Student: A tyrosine lies among other aromatic residues on a strand of this target, a bacterial GCN5 family acetyltransferase. How does the nanobody meet it?

The target sequence: MKRSYPDVLDPALVGTYPASAMSGGGYVWDAVLEYRVWCHPERGAVDLDDGSDYYYSFASFADAFSFAEATEGAEKPLALIVQEEYIDEPTPGAYRHVKERRIAEWQVEFLSRPRRTPRTIPDFMAPDAPSNRLAIIRGQA

The starting nanobody: QLQLVESGGGLVQAGGSMRLSCAASRNVYGIVVGWHRQAPGKQRELVAKIIIGFTSYADSVKGRFTISRDNTKNTVYLQMNSLKVEDTAVYYCAARVPKRGGEYWGQGTQVTVSS

In silico complex, binder last:
Amino acid sequence: MKRSYPDVLDPALVGTYPASAMSGGGYVWDAVLEYRVWCHPERGAVDLDDGSDYYYSFASFADAFSFAEATEGAEKPLALIVQEEYIDEPTPGAYRHVKERRIAEWQVEFLSRPRRTPRTIPDFMAPDAPSNRLAIIRGQA
Amino acid sequence: QLQLVESGGGLVQAGGSMRLSCAASRNVYGIVVGWHRQAPGKQRELVAKIIIGFTSYADSVKGRFTISRDNTKNTVYLQMNSLKVEDTAVYYCAARVPKRGGEYWGQGTQVTVSS
Repeated sequence: MKRSYPDVLDPALVGTYPASAMSGGGYVWDAVLEYRVWCHPERGAVDLDDGSDYYYSFASFADAFSFAEATEGAEKPLALIVQEEYIDEPTPGAYRHVKERRIAEWQVEFLSRPRRTPRTIPDFMAPDAPSNRLAIIRGQA
Repeated sequence: QLQLVESGGGLVQAGGSMRLSCAASRNVYGIVVGWHRQAPGKQRELVAKIIIGFTSYADSVKGRFTISRDNTKNTVYLQMNSLKVEDTAVYYCAARVPKRGGEYWGQGTQVTVSS
């Protein structure tokens, strides 16, 4: 498992972001805001409130991973990311460039993709984009 | 509701030690508890935090400060060793209950380190 992921954009803001975020999606990422470790009482985590799931926030993947490894009922870390712009897919195969900032919760493995550059979305959206553009934007080509 | 009361601050010479206490109105096991400080004219900064058995520290205090918890007294401590003049600040205890989203803050305790 890859254990070296980006540091967060602003360590002082860790723990202040909304719990509610987009669940995956958007194809690109600009920065990691925090790493999250979800904890589940039904899997042995401490029950803090009526058996409900909860999470802790971390400034580094290493800290999140160490906490998760040591904590019964914890999931592997997720990354809360910011997307300054993203690719929307309102119906399968129909792509739209969205120039609006949002946050999303991603599996950390998706951070192996290159960060978004000014060329990333325009190249994907181009009429002459290569047939493997999905592999390219996912960092698989 | 969670109430936090800091104590243990005061005047100390550089190189000295001091222990701050954060007494909570209820059990804080599983709650994120942190010590923050604010020096005059500066932004408040996180100094140390504890989550269950996990601890972390700002680089400026690593090796000198230790955060710990006594669950029988609902109290979180900050042991400060090798104090420097730049450690002078009002120190605040803060807690964040997972899921509920709010922060709870104490009133602060002044720490003054004289040369």

Tutor: That is target Y56. Binder V32, I51 and P98 rest against it, and binder G30 forms a backbone hydrogen bond to it. Nearby, binder I51 and F54 cover target F58 and F67. Numbering runs sequentially along each chain, not by an antibody scheme. All structures and outcomes here are a model's predictions, not measurements.

Student: The start is our working design, then. What does the replacement F54I do?

Tutor: Predicted affinity decreases. Binder F54, in CDR2, lies against target F58 and the helix residues D63 and F67. With isoleucine, the model cannot place the nanobody reliably, so there are no new contacts to read. A smaller, branched side chain may cover that surface less well than a flat ring.

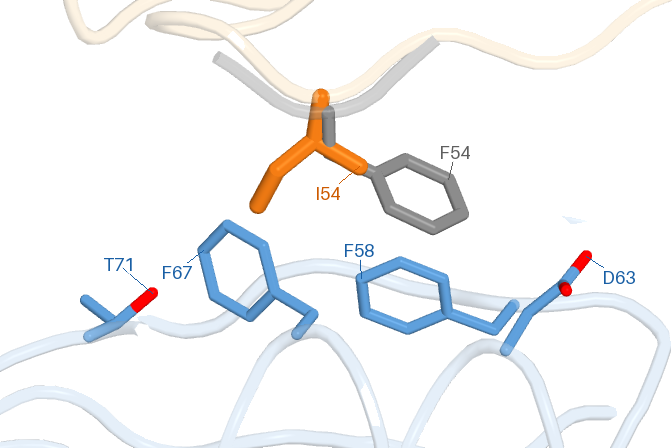
F54I laid onto the earlier pose, with the old side chain gray, the new one orange, and target F58, D63, F67 and T71 blue. Here and below, any dashes link polar atoms that lie close in one sampled model; the text goes by what most predictions agree on, which may be fewer bonds.

Student: How does I51Y+F54R fare?

Tutor: It ranks worse than the working design. Both CDR2 residues originally touch target F58 and F67, and the variant has no dependable pose. Extra bulk at 51 or a charge at 54 could disturb that nonpolar patch, but this trial cannot separate them.

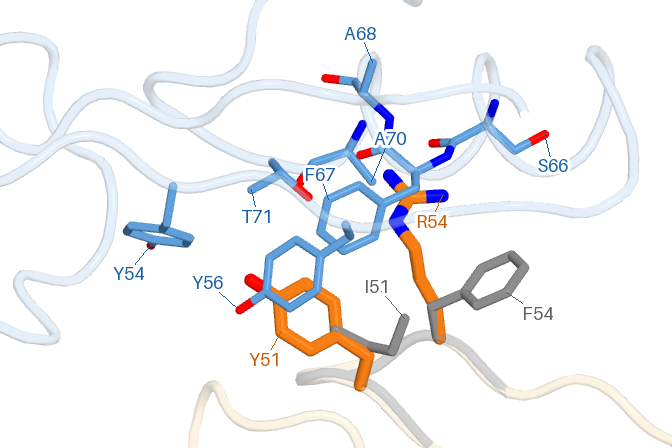
I51Y+F54R laid onto the earlier pose, near target Y54, Y56, S66 and F67.

Student: And K99V, in CDR3?

Tutor: It is predicted to stabilize the complex, and it enters the working design. Lysine lies against target S52 and Y54; valine keeps Y54 and meets target L48 and D49. A compact side chain may fit here more easily than a long, charged one. The gain comes even though binder R96 loses its hydrogen bond to the backbone of target G15.

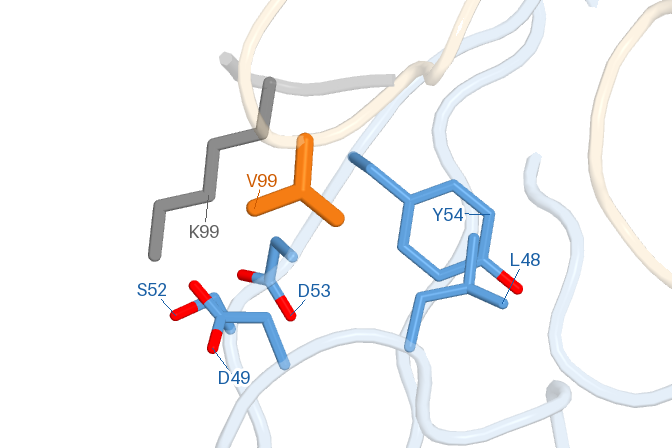
K99V beside target L48, D49, S52 and Y54.

Student: What happens with K49F, in CDR2?

Tutor: Predicted affinity increases greatly. The lysine's hydrogen bond to the backbone of target S57 gives way to a ring resting on target F58, which plausibly extends the aromatic cluster and avoids burying a charge. Binder F54 also gains contact with target S66, and binder S56 now hydrogen bonds to target D63. The working design becomes K49F+K99V.

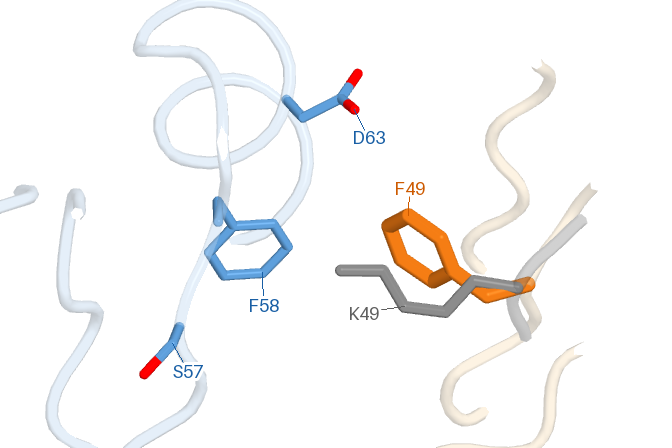
K49F with target S57, F58 and D63.

Student: What about F54R by itself?

Tutor: That ranks far worse. The phenylalanine lies along target D63, S66 and F67, whereas the arginine variant cannot be positioned with confidence. Although target D63 offers an opposite charge, this stretch of helix seems to prefer a nonpolar ring.

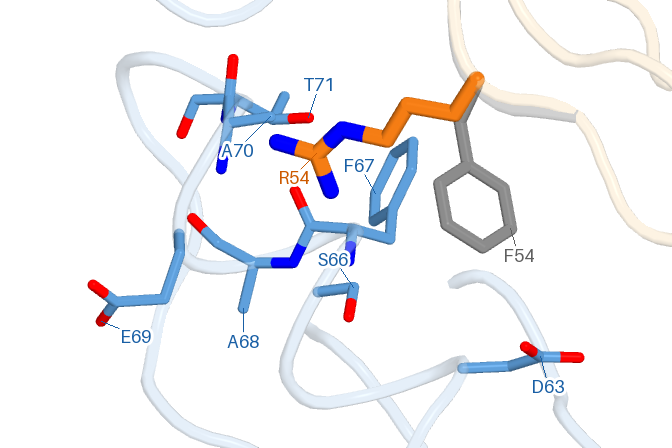
F54R laid onto the earlier pose, by target D63, S66, F67 and A70.

Student: How does F49R compare with the working design?

Tutor: It is predicted to destabilize the complex. Arginine hydrogen bonds to the backbone of target S57, as lysine does, but gives up the packing on target F58. Binder S56 also loses its bond to target D63, and binder R96 its contact with target G15. Covering F58 appears to be worth more than that backbone bond.

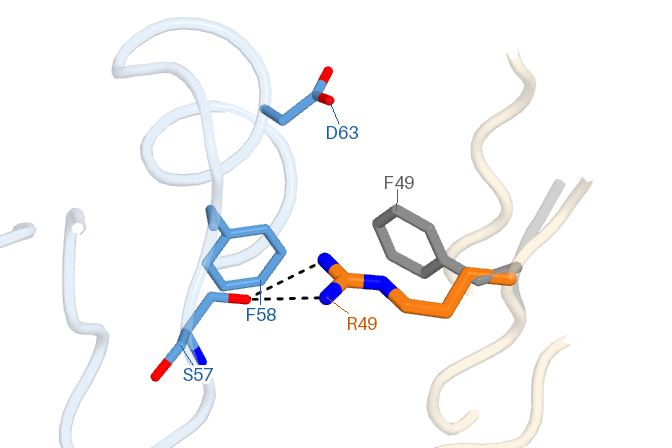
F49R with target S57, F58 and D63.

Student: What comes of the trial I52F+V99S?

Tutor: It ranks better, and both replacements join the working design. In CDR2, I52 only grazes target V46 and Y56, while phenylalanine settles against both and reaches target F67. In CDR3, valine's contact with target Y54 gives way to serine lying against target Y55, with hydrogen bonds from its own backbone and hydroxyl to that residue's backbone. Binder R100 gains contact with target Y17 and P18, though binder P98 leaves target L48. Fuller packing and bonding to the strand could each help, so neither replacement gets sole credit.

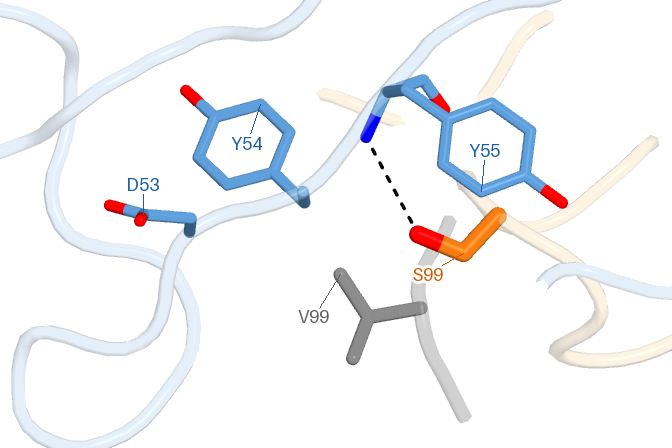
V99S beside target D53, Y54 and Y55.

Student: And F49K+P98G?

Tutor: Predicted affinity decreases sharply, and no reliable pose emerges. In the working design, F49 touches target F58 and D63, and P98 in CDR3 sits against target Y54 and Y56. Lysine is already the poorer choice at 49, and glycine removes proline's ring and may loosen the loop. Their shares of the loss are unknown.

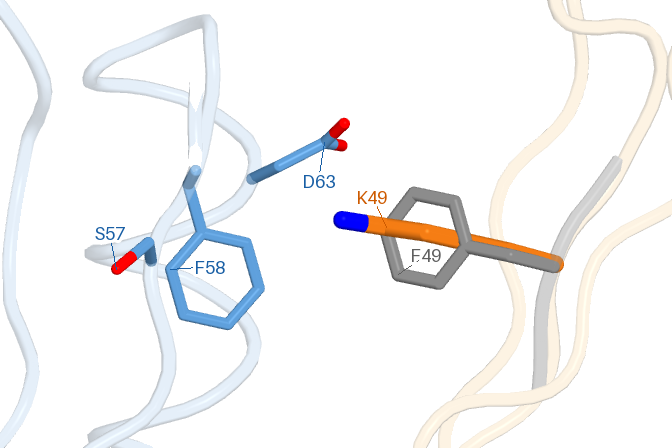
F49K laid onto the earlier pose, near target S57, F58 and D63.

Student: Where does F52I+F54T rank?

Tutor: Far worse. Binder F52 covers target V46, Y56 and F67, and binder F54 continues that cover along the helix. With both rings exchanged for small, branched side chains, the nanobody's placement is uncertain, perhaps because too little is left to enclose target F67.

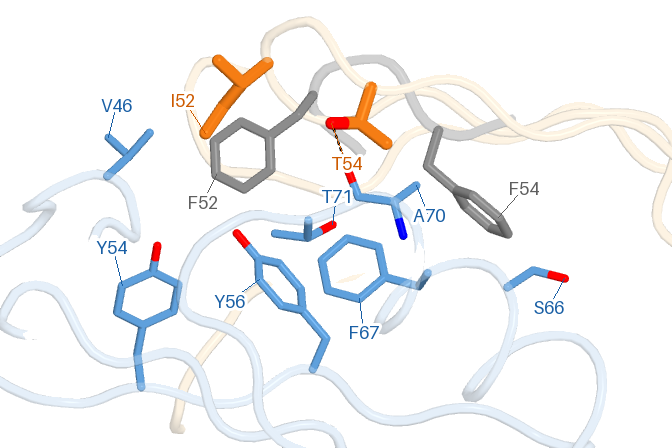
F52I+F54T among target V46, Y56, S66 and F67.

Student: What does V32L+F52Y do?

Tutor: It is predicted to destabilize the complex strongly. In CDR1, valine packs against target Y56, but leucine hardly reaches it. Tyrosine at 52 keeps target V46 and hydrogen bonds to target Y54 and Y56, yet no longer packs against target Y56 or F67. Binder F54 also loses target D63. New contacts from binder R96 to target V14 and S57, and from binder R100 to target A19, do not compensate. Looser packing around target Y56 is a likely cause, and either replacement could contribute.

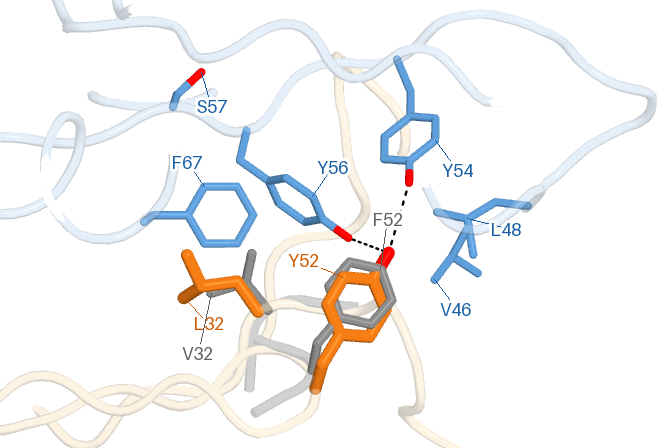
V32L+F52Y with target V46, Y54, Y56 and F67.

Student: How about S56N, in CDR2?

Tutor: There is a large decrease in predicted affinity. The binder's serine hydrogen bonds to target D63, and with asparagine the model finds no convincing arrangement. A short hydroxyl side chain may have just the reach for that carboxylate, though the contact alone hardly explains so large a loss.

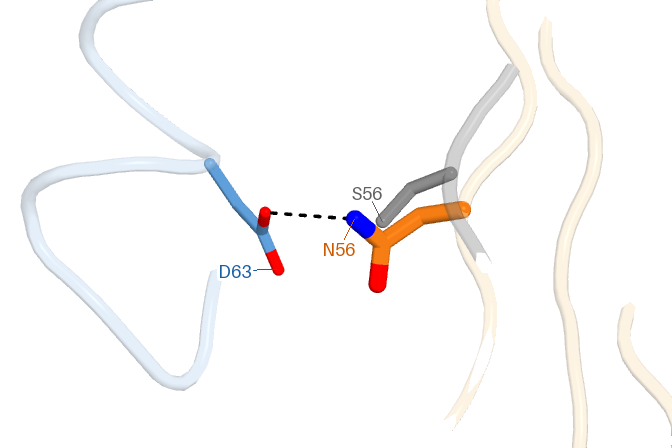
S56N beside target D63.

Student: What is the outcome for I51K+F54H?

Tutor: It ranks far worse, with no trustworthy pose. Binder I51 nestles among target Y56, F58 and F67, where a lysine's charge would probably be costly to bury. Histidine keeps a ring at 54, but a smaller, more polar one than the phenylalanine on the target helix. Either or both may be responsible.

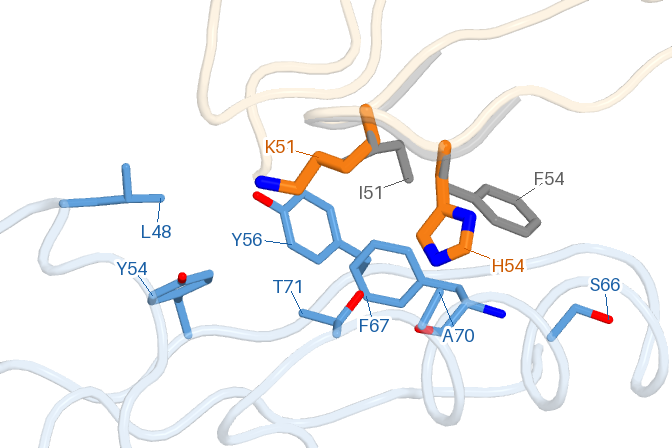
I51K+F54H laid onto the earlier pose, near target Y54, Y56, S66 and F67.

Student: And the replacement F49M?

Tutor: Predicted affinity decreases. Methionine still touches target F58 but misses target D63, and binder R100 loses its packing against target Y17 and P18. Being nonpolar seems insufficient at 49, where a broad, rigid ring covers more than a flexible chain.

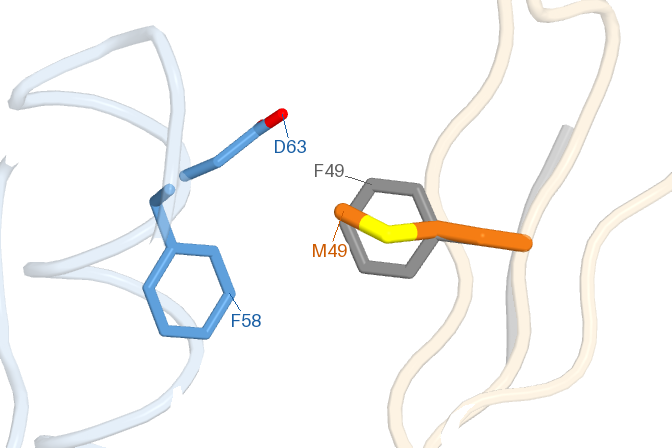
F49M with target F58 and D63.

Student: What does the trial F52I+S56Y show?

Tutor: The pair is predicted to destabilize the complex considerably. Isoleucine at 52 retains target V46 but loses target Y56 and F67. Tyrosine at binder position 56 leans on target D63 without the serine's hydrogen bond, and binder R100 stops packing against target Y17. Both the missing ring and the missing bond are plausible causes.

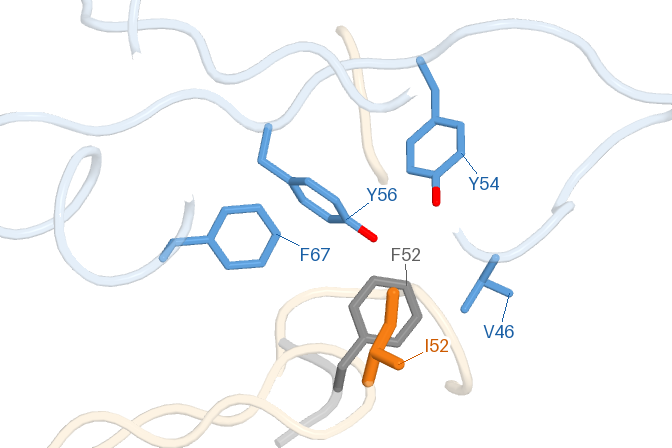
F52I among target V46, Y54, Y56 and F67.

Student: How does G30L, in CDR1, turn out?

Tutor: It ranks far worse. The backbone hydrogen bond to target Y56 survives, leucine adds contact with target V46 and L48, and binder S99 picks up target Y54. However, binder Y29 loses target V46, and binder R100 no longer packs against target Y17 and P18. A bulky side chain here may displace its neighbor and shift the loops, costing more than it adds.

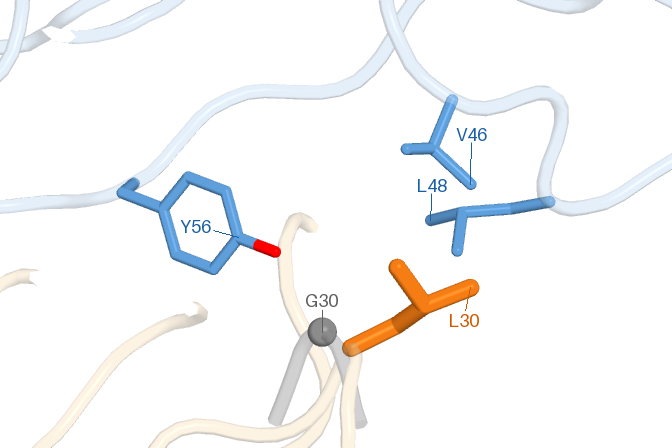
G30L beside target V46, L48 and Y56.

Student: Which design is best overall?

Tutor: The working design with K49F+I52F+K99S, position 99 having passed through valine. It ranks far better than the start, and its interface is predicted with confidence.

Its sequence: QLQLVESGGGLVQAGGSMRLSCAASRNVYGIVVGWHRQAPGKQRELVAFIIFGFTSYADSVKGRFTISRDNTKNTVYLQMNSLKVEDTAVYYCAARVPSRGGEYWGQGTQVTVSS

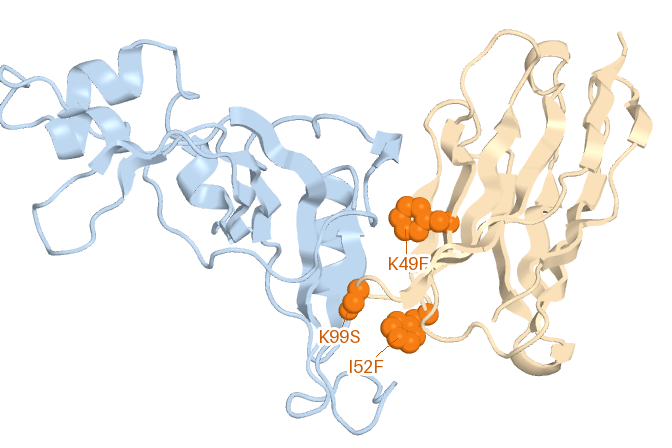
The whole final complex, with the target pale blue, the binder pale orange, and the side chains that differ from the start as orange spheres.

Student: So what does this target want from a binder?

Tutor: The predictions favor a nonpolar CDR2 over target V46, Y56, F58 and F67, with phenylalanines at binder positions 49, 52 and 54 around isoleucine at 51. Single replacements support 49 and 54, while the evidence for 51 and 52 comes from paired ones.

Around that core, they favor small binder residues that hydrogen bond: G30 to target Y56, S56 to target D63, and S99, introduced only alongside F52, to the backbone of target Y55. Binder V32 and P98 complete the packing around target Y56, and binder R100 reaches the target loop from T16 to P18.

They disfavor positive charge in the aromatic patch, smaller or more flexible substitutes for the rings, and added bulk at binder positions 30 and 56. Designs that gain contacts at the edges while loosening the core packing also tend to rank worse.